The starting design was an 84-residue helical minibinder with no reliably predicted position on its target, a LexA repressor DNA-binding domain-containing protein from Achromobacter.

Target sequence: MAHAAQHQAPAAAPKRSTLPLTRRQHEILAFIEMSIKLCGIPPSRVEIAEAFGFRSPNAAEDHLKALHRKGAIDLVPGIARGIRLPSPPSPMWKQP

Starting design: MSEEEEEIEREFMKKAARYFEGHFRESPNRKDLIEEIIAAIRKSGSSRKVNLRILKPLISALSNGEDDPNRVLRMFIRELEENR

The two are predicted to dock like this:
Amino acid sequence: MAHAAQHQAPAAAPKRSTLPLTRRQHEILAFIEMSIKLCGIPPSRVEIAEAFGFRSPNAAEDHLKALHRKGAIDLVPGIARGIRLPSPPSPMWKQP
Amino acid sequence: MSEEEEEIEREFMKKAARYFEGHFRESPNRKDLIEEIIAAIRKSGSSRKVNLRILKPLISALSNGEDDPNRVLRMFIRELEENR
Repeated sequence: MAHAAQHQAPAAAPKRSTLPLTRRQHEILAFIEMSIKLCGIPPSRVEIAEAFGFRSPNAAEDHLKALHRKGAIDLVPGIARGIRLPSPPSPMWKQP
Repeated sequence: MSEEEEEIEREFMKKAARYFEGHFRESPNRKDLIEEIIAAIRKSGSSRKVNLRILKPLISALSNGEDDPNRVLRMFIRELEENR
């Protein structure tokens, strides 16, 4: 039953109203995370646009800026693949 | 994209579709499963473009949140490695 308890605990995440990431934004964030794990480098805007069916890399850029504004990623100016994942925000106490 | 890469992507999409129809419900450590998927995709020899396209349906399945995402990834890793 640990799954059910953990699954229910997410009520702590969004709650007010329009919190924080849309479903699409969660998917893009996961894509970035796994792309770094798989290839060692983050995806380009073109690659994000192709993966998600966006009309242009500018649409992908808008999503990235929204993710950055919400603290889910860091954007590095002037770097072509300048997307970085921030450290987890939790208190870095030793957790099992 | 070459014909080999198209075949790899097509086989991945077939496995993903079958995987989500008969999903599996045990869940080991999610981090280990993600690392195993990454290793399996690397062993396939696919290009970066194909690798990134393989990730999208996995992420969609995990993001739907109805099933344990670790179980989904585990089943998928197994199928990729058996196909190697």

Every structure and every change in binding described here was computed, and none was checked by measurement.

## Design 1

The first design put lysine in place of Glu35, in the binder's second helix, where no target contacts could yet be assigned. The substitution was predicted to hurt binding. The binder still had no definite placement, so contacts could not explain the decline, and Glu35 stayed.

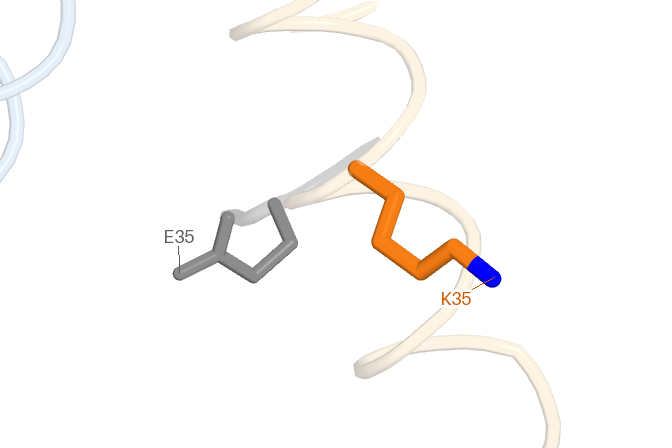
Lysine (orange) in place of binder Glu35 (gray), with the old binder overlaid on the new pose and no target residues (blue elsewhere) near enough to draw. Only one of the repeated predictions is pictured each time, with dashes for its possible hydrogen bonds; some don't hold up in repeat predictions, and the text doesn't count them.

## Design 2

Leucine went in place of Ile38, another second-helix residue without an identifiable partner. In a word, predicted binding was better, and by a large margin. The binder now docked convincingly, its Leu38 resting against the target's own Leu38. Moving the side chain's branch away from the backbone may have improved both the fit and the helix. This became the best design so far.

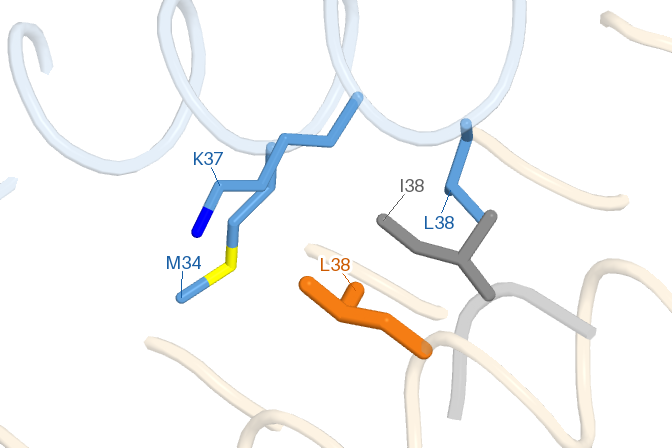
Leucine in place of binder Ile38, beside target Met34, Lys37 and Leu38.

## Design 3

In the binder's third helix, methionine went in place of Lys56, which lay against target Ala51 and Phe52. Under this substitution, modelled binding was far worse than for design 2. The docking became uncertain. Methionine offers a similarly long, flexible chain, so lysine's charged tip may have mattered, although it had no identified partner.

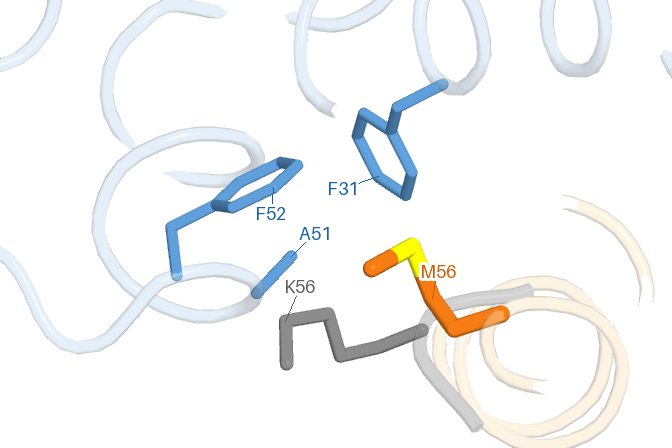
Methionine in place of binder Lys56, near target Phe31, Ala51 and Phe52.

## Design 4

This design had valine in place of binder Leu38, which touched target Leu38, and glutamate in place of third-helix Leu55, which touched target Phe31, Met34 and Leu38. With both, predicted affinity fell sharply. No dependable complex remained. Burying a charge in that nonpolar patch was a plausible cause, though the shorter valine could also have contributed.

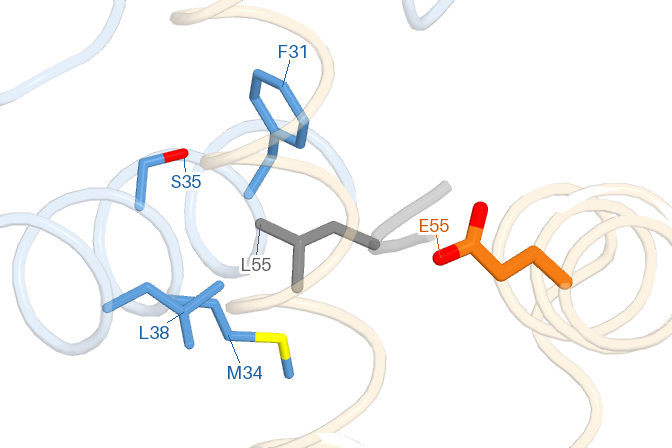
Glutamate in place of binder Leu55, overlaid on the earlier pose beside target Phe31, Met34, Ser35 and Leu38.

## Design 5

The binder received tyrosine in place of second-helix Arg42 and leucine in place of third-helix Ser63. The arginine had hydrogen-bonded to the backbone of target Lys37, and the serine to target Glu27. Once these were made, the binder was expected to grip far more loosely than the best design so far. Its placement was unresolved. Leucine's side chain cannot hydrogen-bond and tyrosine reaches differently from arginine, so either could have cost a polar anchor.

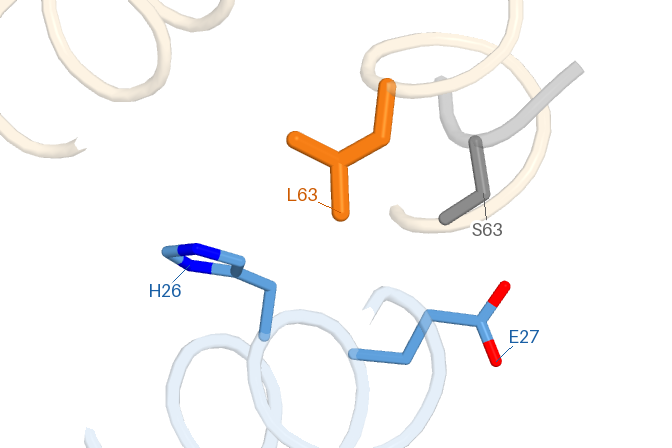
Leucine in place of binder Ser63, near target His26 and Glu27.

## Design 6

Alanine went in place of binder Leu38, serine in place of Arg48 and glutamate in place of Ser63. Binder Leu38 and Ser63 had met target Leu38 and Glu27, respectively. Arg48, in the third helix, had lain against target Cys39 and Ile41, hydrogen-bonded to the target's Pro42 backbone and formed a salt bridge with its Glu47, close to its like-charged Arg81. With these installed, the model gave a far inferior binder. It found no clear seat. Shortened anchors and an acid facing target Glu27 were both plausible reasons.

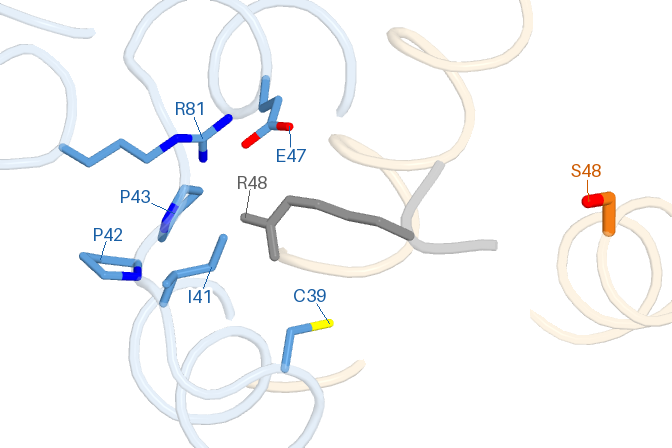
Serine in place of binder Arg48, overlaid on the earlier pose near target Cys39, Ile41, Pro42 and Glu47.

## Design 7

Next came glycine in place of binder Leu38, tryptophan in place of Arg42 and histidine in place of Arg48. The old residues' partners included target Leu38, Lys37 and Glu47, respectively. The combination was predicted to hurt binding badly. No contacts could be trusted afterward. Glycine may have loosened the helix, and the shorter, mostly neutral histidine was unlikely to preserve the salt bridge.

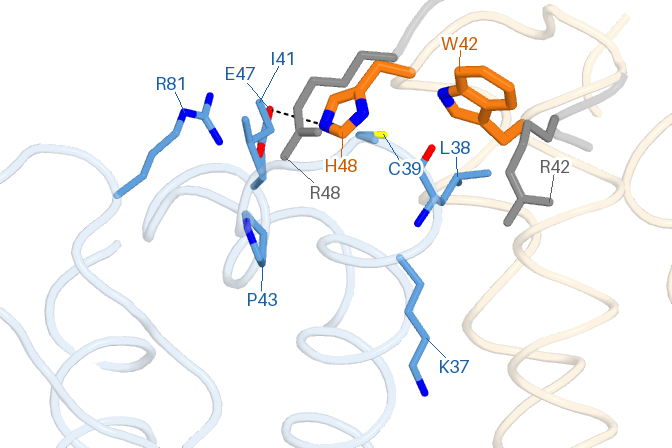
Histidine in place of binder Arg48 and tryptophan in place of Arg42, with target Lys37, Leu38, Cys39 and Glu47.

## Design 8

This design put methionine in place of binder Ile41, glutamate in place of Arg48 and arginine in place of Ile59. Second-helix Ile41 had touched target Leu38, Arg48 had paired with target Glu47, and third-helix Ile59 had nestled among target Glu27, Ala30, Phe31 and Met34. The prediction, in short, was much worse. The binding geometry became indeterminate. Glutamate may have repelled target Glu47, while arginine probably suited the largely nonpolar pocket poorly. Design 2 remained the best design so far.

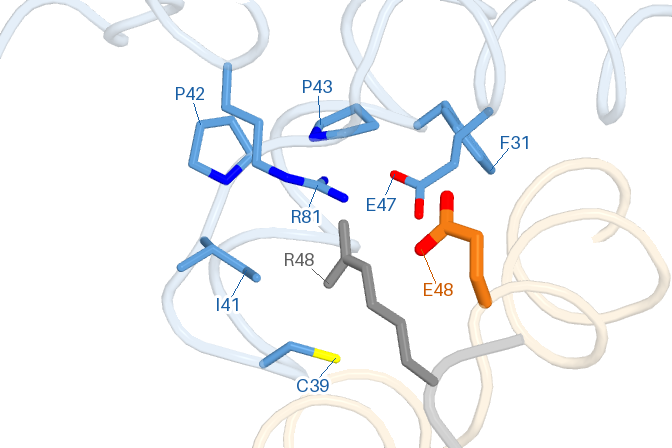
Glutamate in place of binder Arg48, overlaid on the earlier pose near target Cys39, Ile41, Glu47 and Arg81.

## Design 9

Alanine went in place of Lys31 in the binder's second helix, and lysine in place of Asn51 in its third. Lys31 had no lasting partner, and Asn51 only grazed target Leu38 and Cys39. Under this pair, computed binding was better. Ala31 brushed target Trp93 and Lys94, while Lys51 settled against target Cys39. Lysine's longer reach may have helped, as may removing a positive charge near target Lys94. Neither was isolated, and both were carried forward.

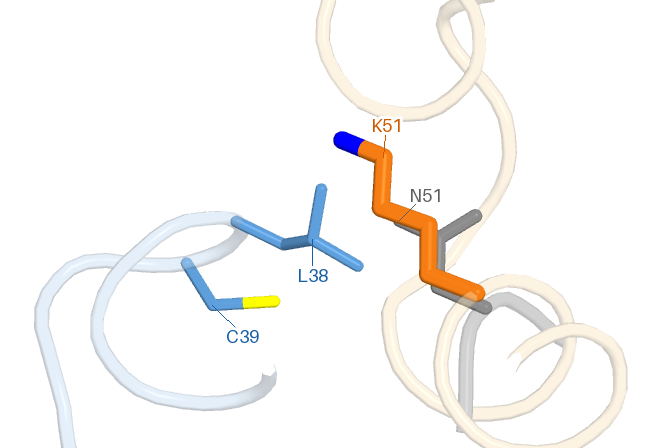
Lysine in place of binder Asn51, beside target Leu38 and Cys39.

## Design 10

Leucine went in place of binder Ile59, which sat among target Glu27, Ala30, Phe31 and Met34. With this substitution, predicted affinity fell far below that of design 9. The binder lost its defined position. Since the two side chains match in size and are both nonpolar, the pocket apparently selected for shape.

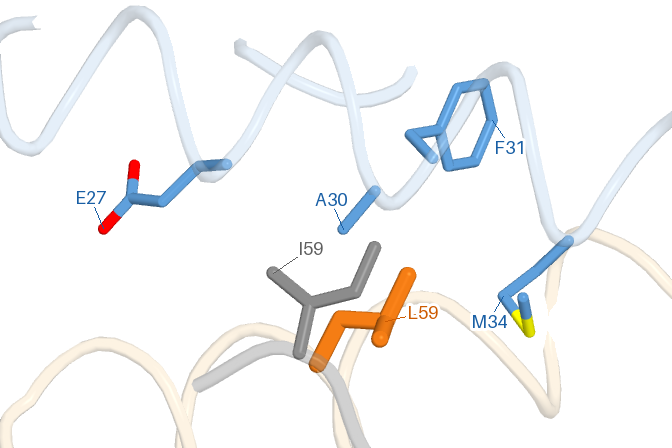
Leucine in place of binder Ile59, among target Glu27, Ala30, Phe31 and Met34.

## Design 11

This design had methionine in place of binder Ala31, which lightly touched target Trp93 and Lys94. Once it was made, the modelled grip was much looser than that of the best design so far. Met31 only skimmed the same residues, and binder Leu58 lost its contact with target Met34. The added bulk may have nudged the helices, though the contacts did not fully explain so large a drop.

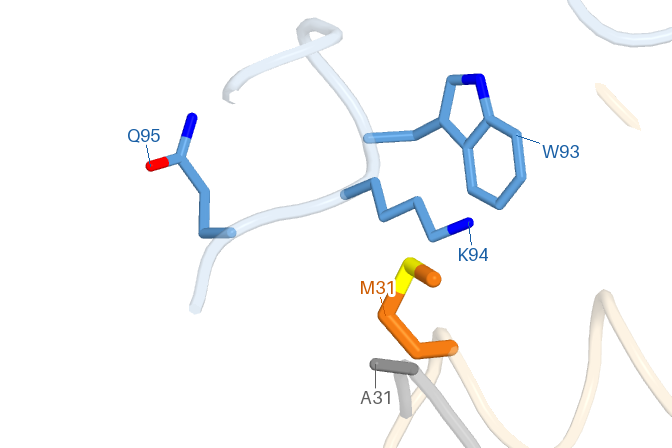
Methionine in place of binder Ala31, near target Trp93, Lys94 and Gln95.

## Design 12

Phenylalanine went in place of Leu58, which leaned on target Met34 from the binder's third helix. With the ring installed, the design was predicted to be a roughly equivalent binder. Phe58 made only glancing contact with that methionine, suggesting a position that tolerated bulk without profiting from it. Leu58 was retained.

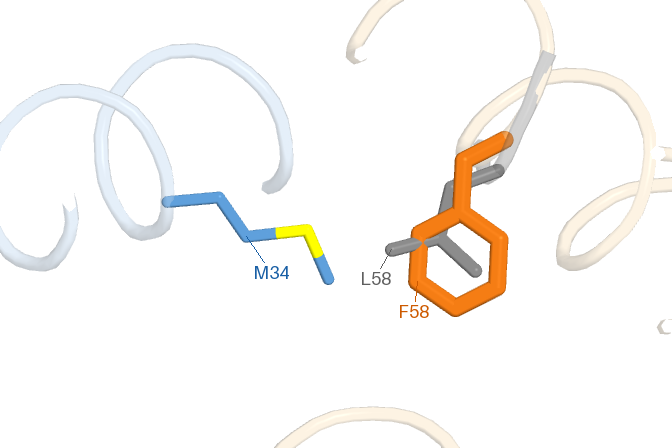
Phenylalanine in place of binder Leu58, beside target Met34.

## Design 13

Next came phenylalanine in place of binder Arg42, serine in place of Leu55 and tyrosine in place of Ile59. Arg42 by then only grazed target Lys37 and Leu38, while the other two covered the patch around target Phe31 and Met34. Together they hurt predicted binding severely. No credible docking emerged. Tyrosine probably fitted poorly where even leucine had failed, but the other substitutions could have shared the blame.

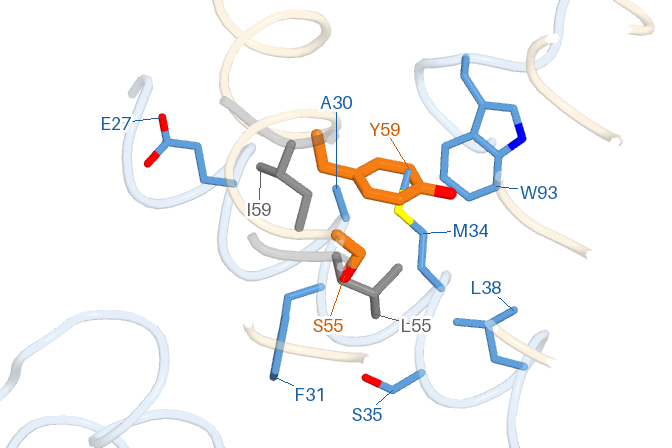
Tyrosine in place of binder Ile59 and serine in place of Leu55, overlaid on the earlier pose near target Ala30, Phe31, Met34 and Leu38.

## Design 14

Lysine in place of binder Glu35 came up again, this time in design 9, where the glutamate formed a salt bridge with target Lys37 and both touched and hydrogen-bonded to target Trp93. The computed verdict was simple: far worse. Lys35 found no steady partner, and the binder shifted. Its Asn70 and Leu73 reached target His26, while its Leu38 and Ser63 no longer nestled against target Met34 and Glu27, respectively. The charge reversal likely turned attraction to target Lys37 into repulsion.

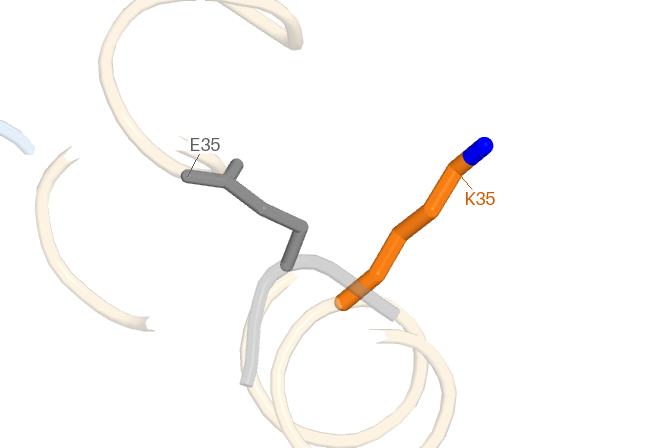
Lysine in place of binder Glu35, with the old binder overlaid on the new pose and no target residue close enough to show.

## Design 15

The binder received leucine in place of Arg48, tyrosine in place of Leu55 and aspartate in place of Ser63. The originals had engaged the target around Glu47, Met34 and Glu27, respectively. Under these substitutions, predicted binding was far worse. The complex could no longer be placed reliably. A missing salt bridge, a crowding ring and an acid beside target Glu27 were all possible causes.

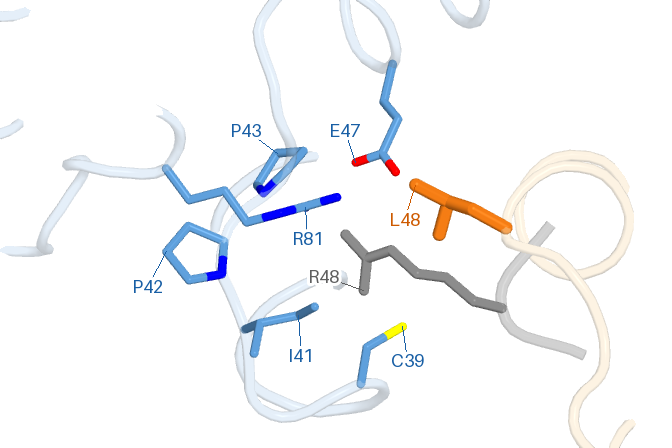
Leucine in place of binder Arg48, near target Cys39, Ile41, Pro42 and Glu47.

## Design 16

Valine went in place of Leu52, which reached target Phe31, Ser35 and Glu47 from the binder's third helix. With it, computed affinity fell steeply. Val52 kept only target Phe31. Binder Glu35 gained a salt bridge to target Lys94 and binder Leu55 met target Ser35, but these apparently could not make up for valine's shorter reach.

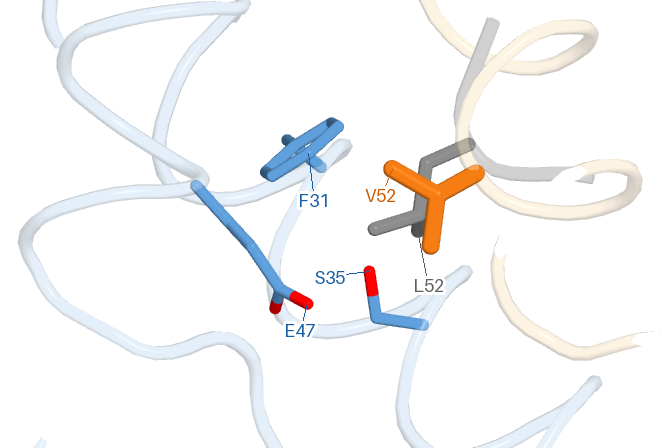
Valine in place of binder Leu52, beside target Phe31, Ser35 and Glu47.

## Design 17

This design had tyrosine in place of binder Ile34, valine in place of Leu38 and phenylalanine in place of Leu58. Second-helix Ile34 had touched target Trp93, and Leu58 target Met34. Binder Leu38 had spanned both, along with target Lys37 and Leu38. Once these were made, the expected grip was far looser than that of design 9. Tyr34 met target Met34 and Trp93, and Phe58 met target Met34, but Val38 retained only target Leu38. Phe58 alone had been neutral, which pointed toward the shortened Val38 or the bulky Tyr34.

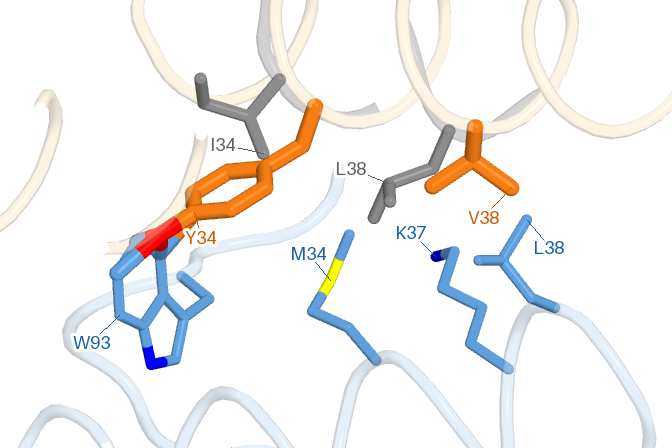
Valine in place of binder Leu38 and tyrosine in place of Ile34, with target Met34, Lys37, Leu38 and Trp93.

## Design 18

Proline went in place of binder Met1, valine in place of Ile34 and alanine in place of Leu55. Met1, in the terminal loop, had no regular partner; Ile34 touched target Trp93; and Leu55 touched target Phe31, Met34 and Leu38. With these installed, the design was predicted to be a superior binder to design 9. Pro1 remained unengaged, Val34 kept target Trp93, and Ala55 kept only target Met34. Binder Arg30 gained a hydrogen bond to the target's Met92 backbone, and binder Glu35 lay against target Lys94 in a new salt bridge. Smaller side chains may have let the partners settle closer, though no single substitution could be credited. All three were kept.

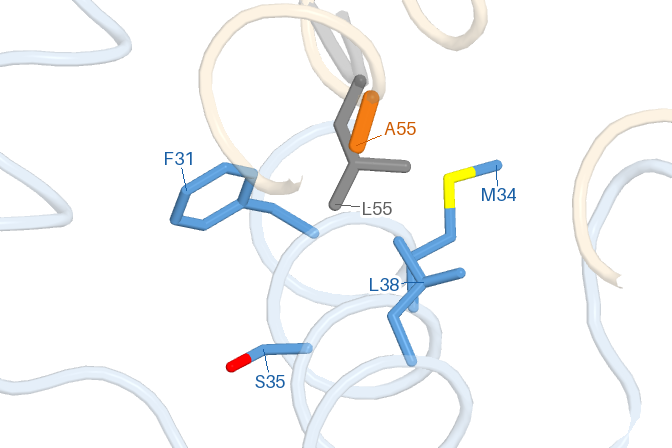
Alanine in place of binder Leu55, near target Phe31, Met34, Ser35 and Leu38.

## The final design

Design 18 was the best overall, with predicted binding far better than at the start and a confidently modelled interface. It carried the new residues Pro1, Ala31, Val34, Leu38, Lys51 and Ala55.

Final sequence: PSEEEEEIEREFMKKAARYFEGHFRESPNRADLVEEILAAIRKSGSSRKVKLRIAKPLISALSNGEDDPNRVLRMFIRELEENR

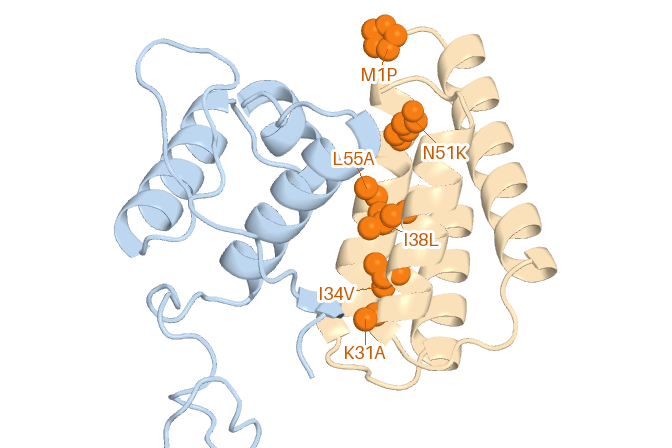
The whole final complex, with the target pale blue, the binder pale orange and side chains that differ from the start as orange spheres.

The predictions favored a nonpolar face, formed by the binder's second and third helices, over target Phe31, Met34, Leu38 and Trp93. Shape mattered: the binder did far better with leucine than isoleucine at 38, leucine than valine at 52, and isoleucine than leucine at 59. Binder position 58 accepted leucine or phenylalanine, while small nonpolar residues at 31, 34 and 55 featured in improved combinations.

Around that face, the predictions favored binder Glu35 pairing with target Lys37 and Lys94, and binder Lys56 beside target Phe52. Binder Arg48 facing target Glu47, Ser63 facing target Glu27 and Arg42 beside target Leu38 also looked worth keeping, although they were changed only in combinations. The predictions argued against lysine at binder position 35, methionine at 31 or 56 and, less certainly, shorter residues at 38 or charged, polar or aromatic ones at 55 and 59.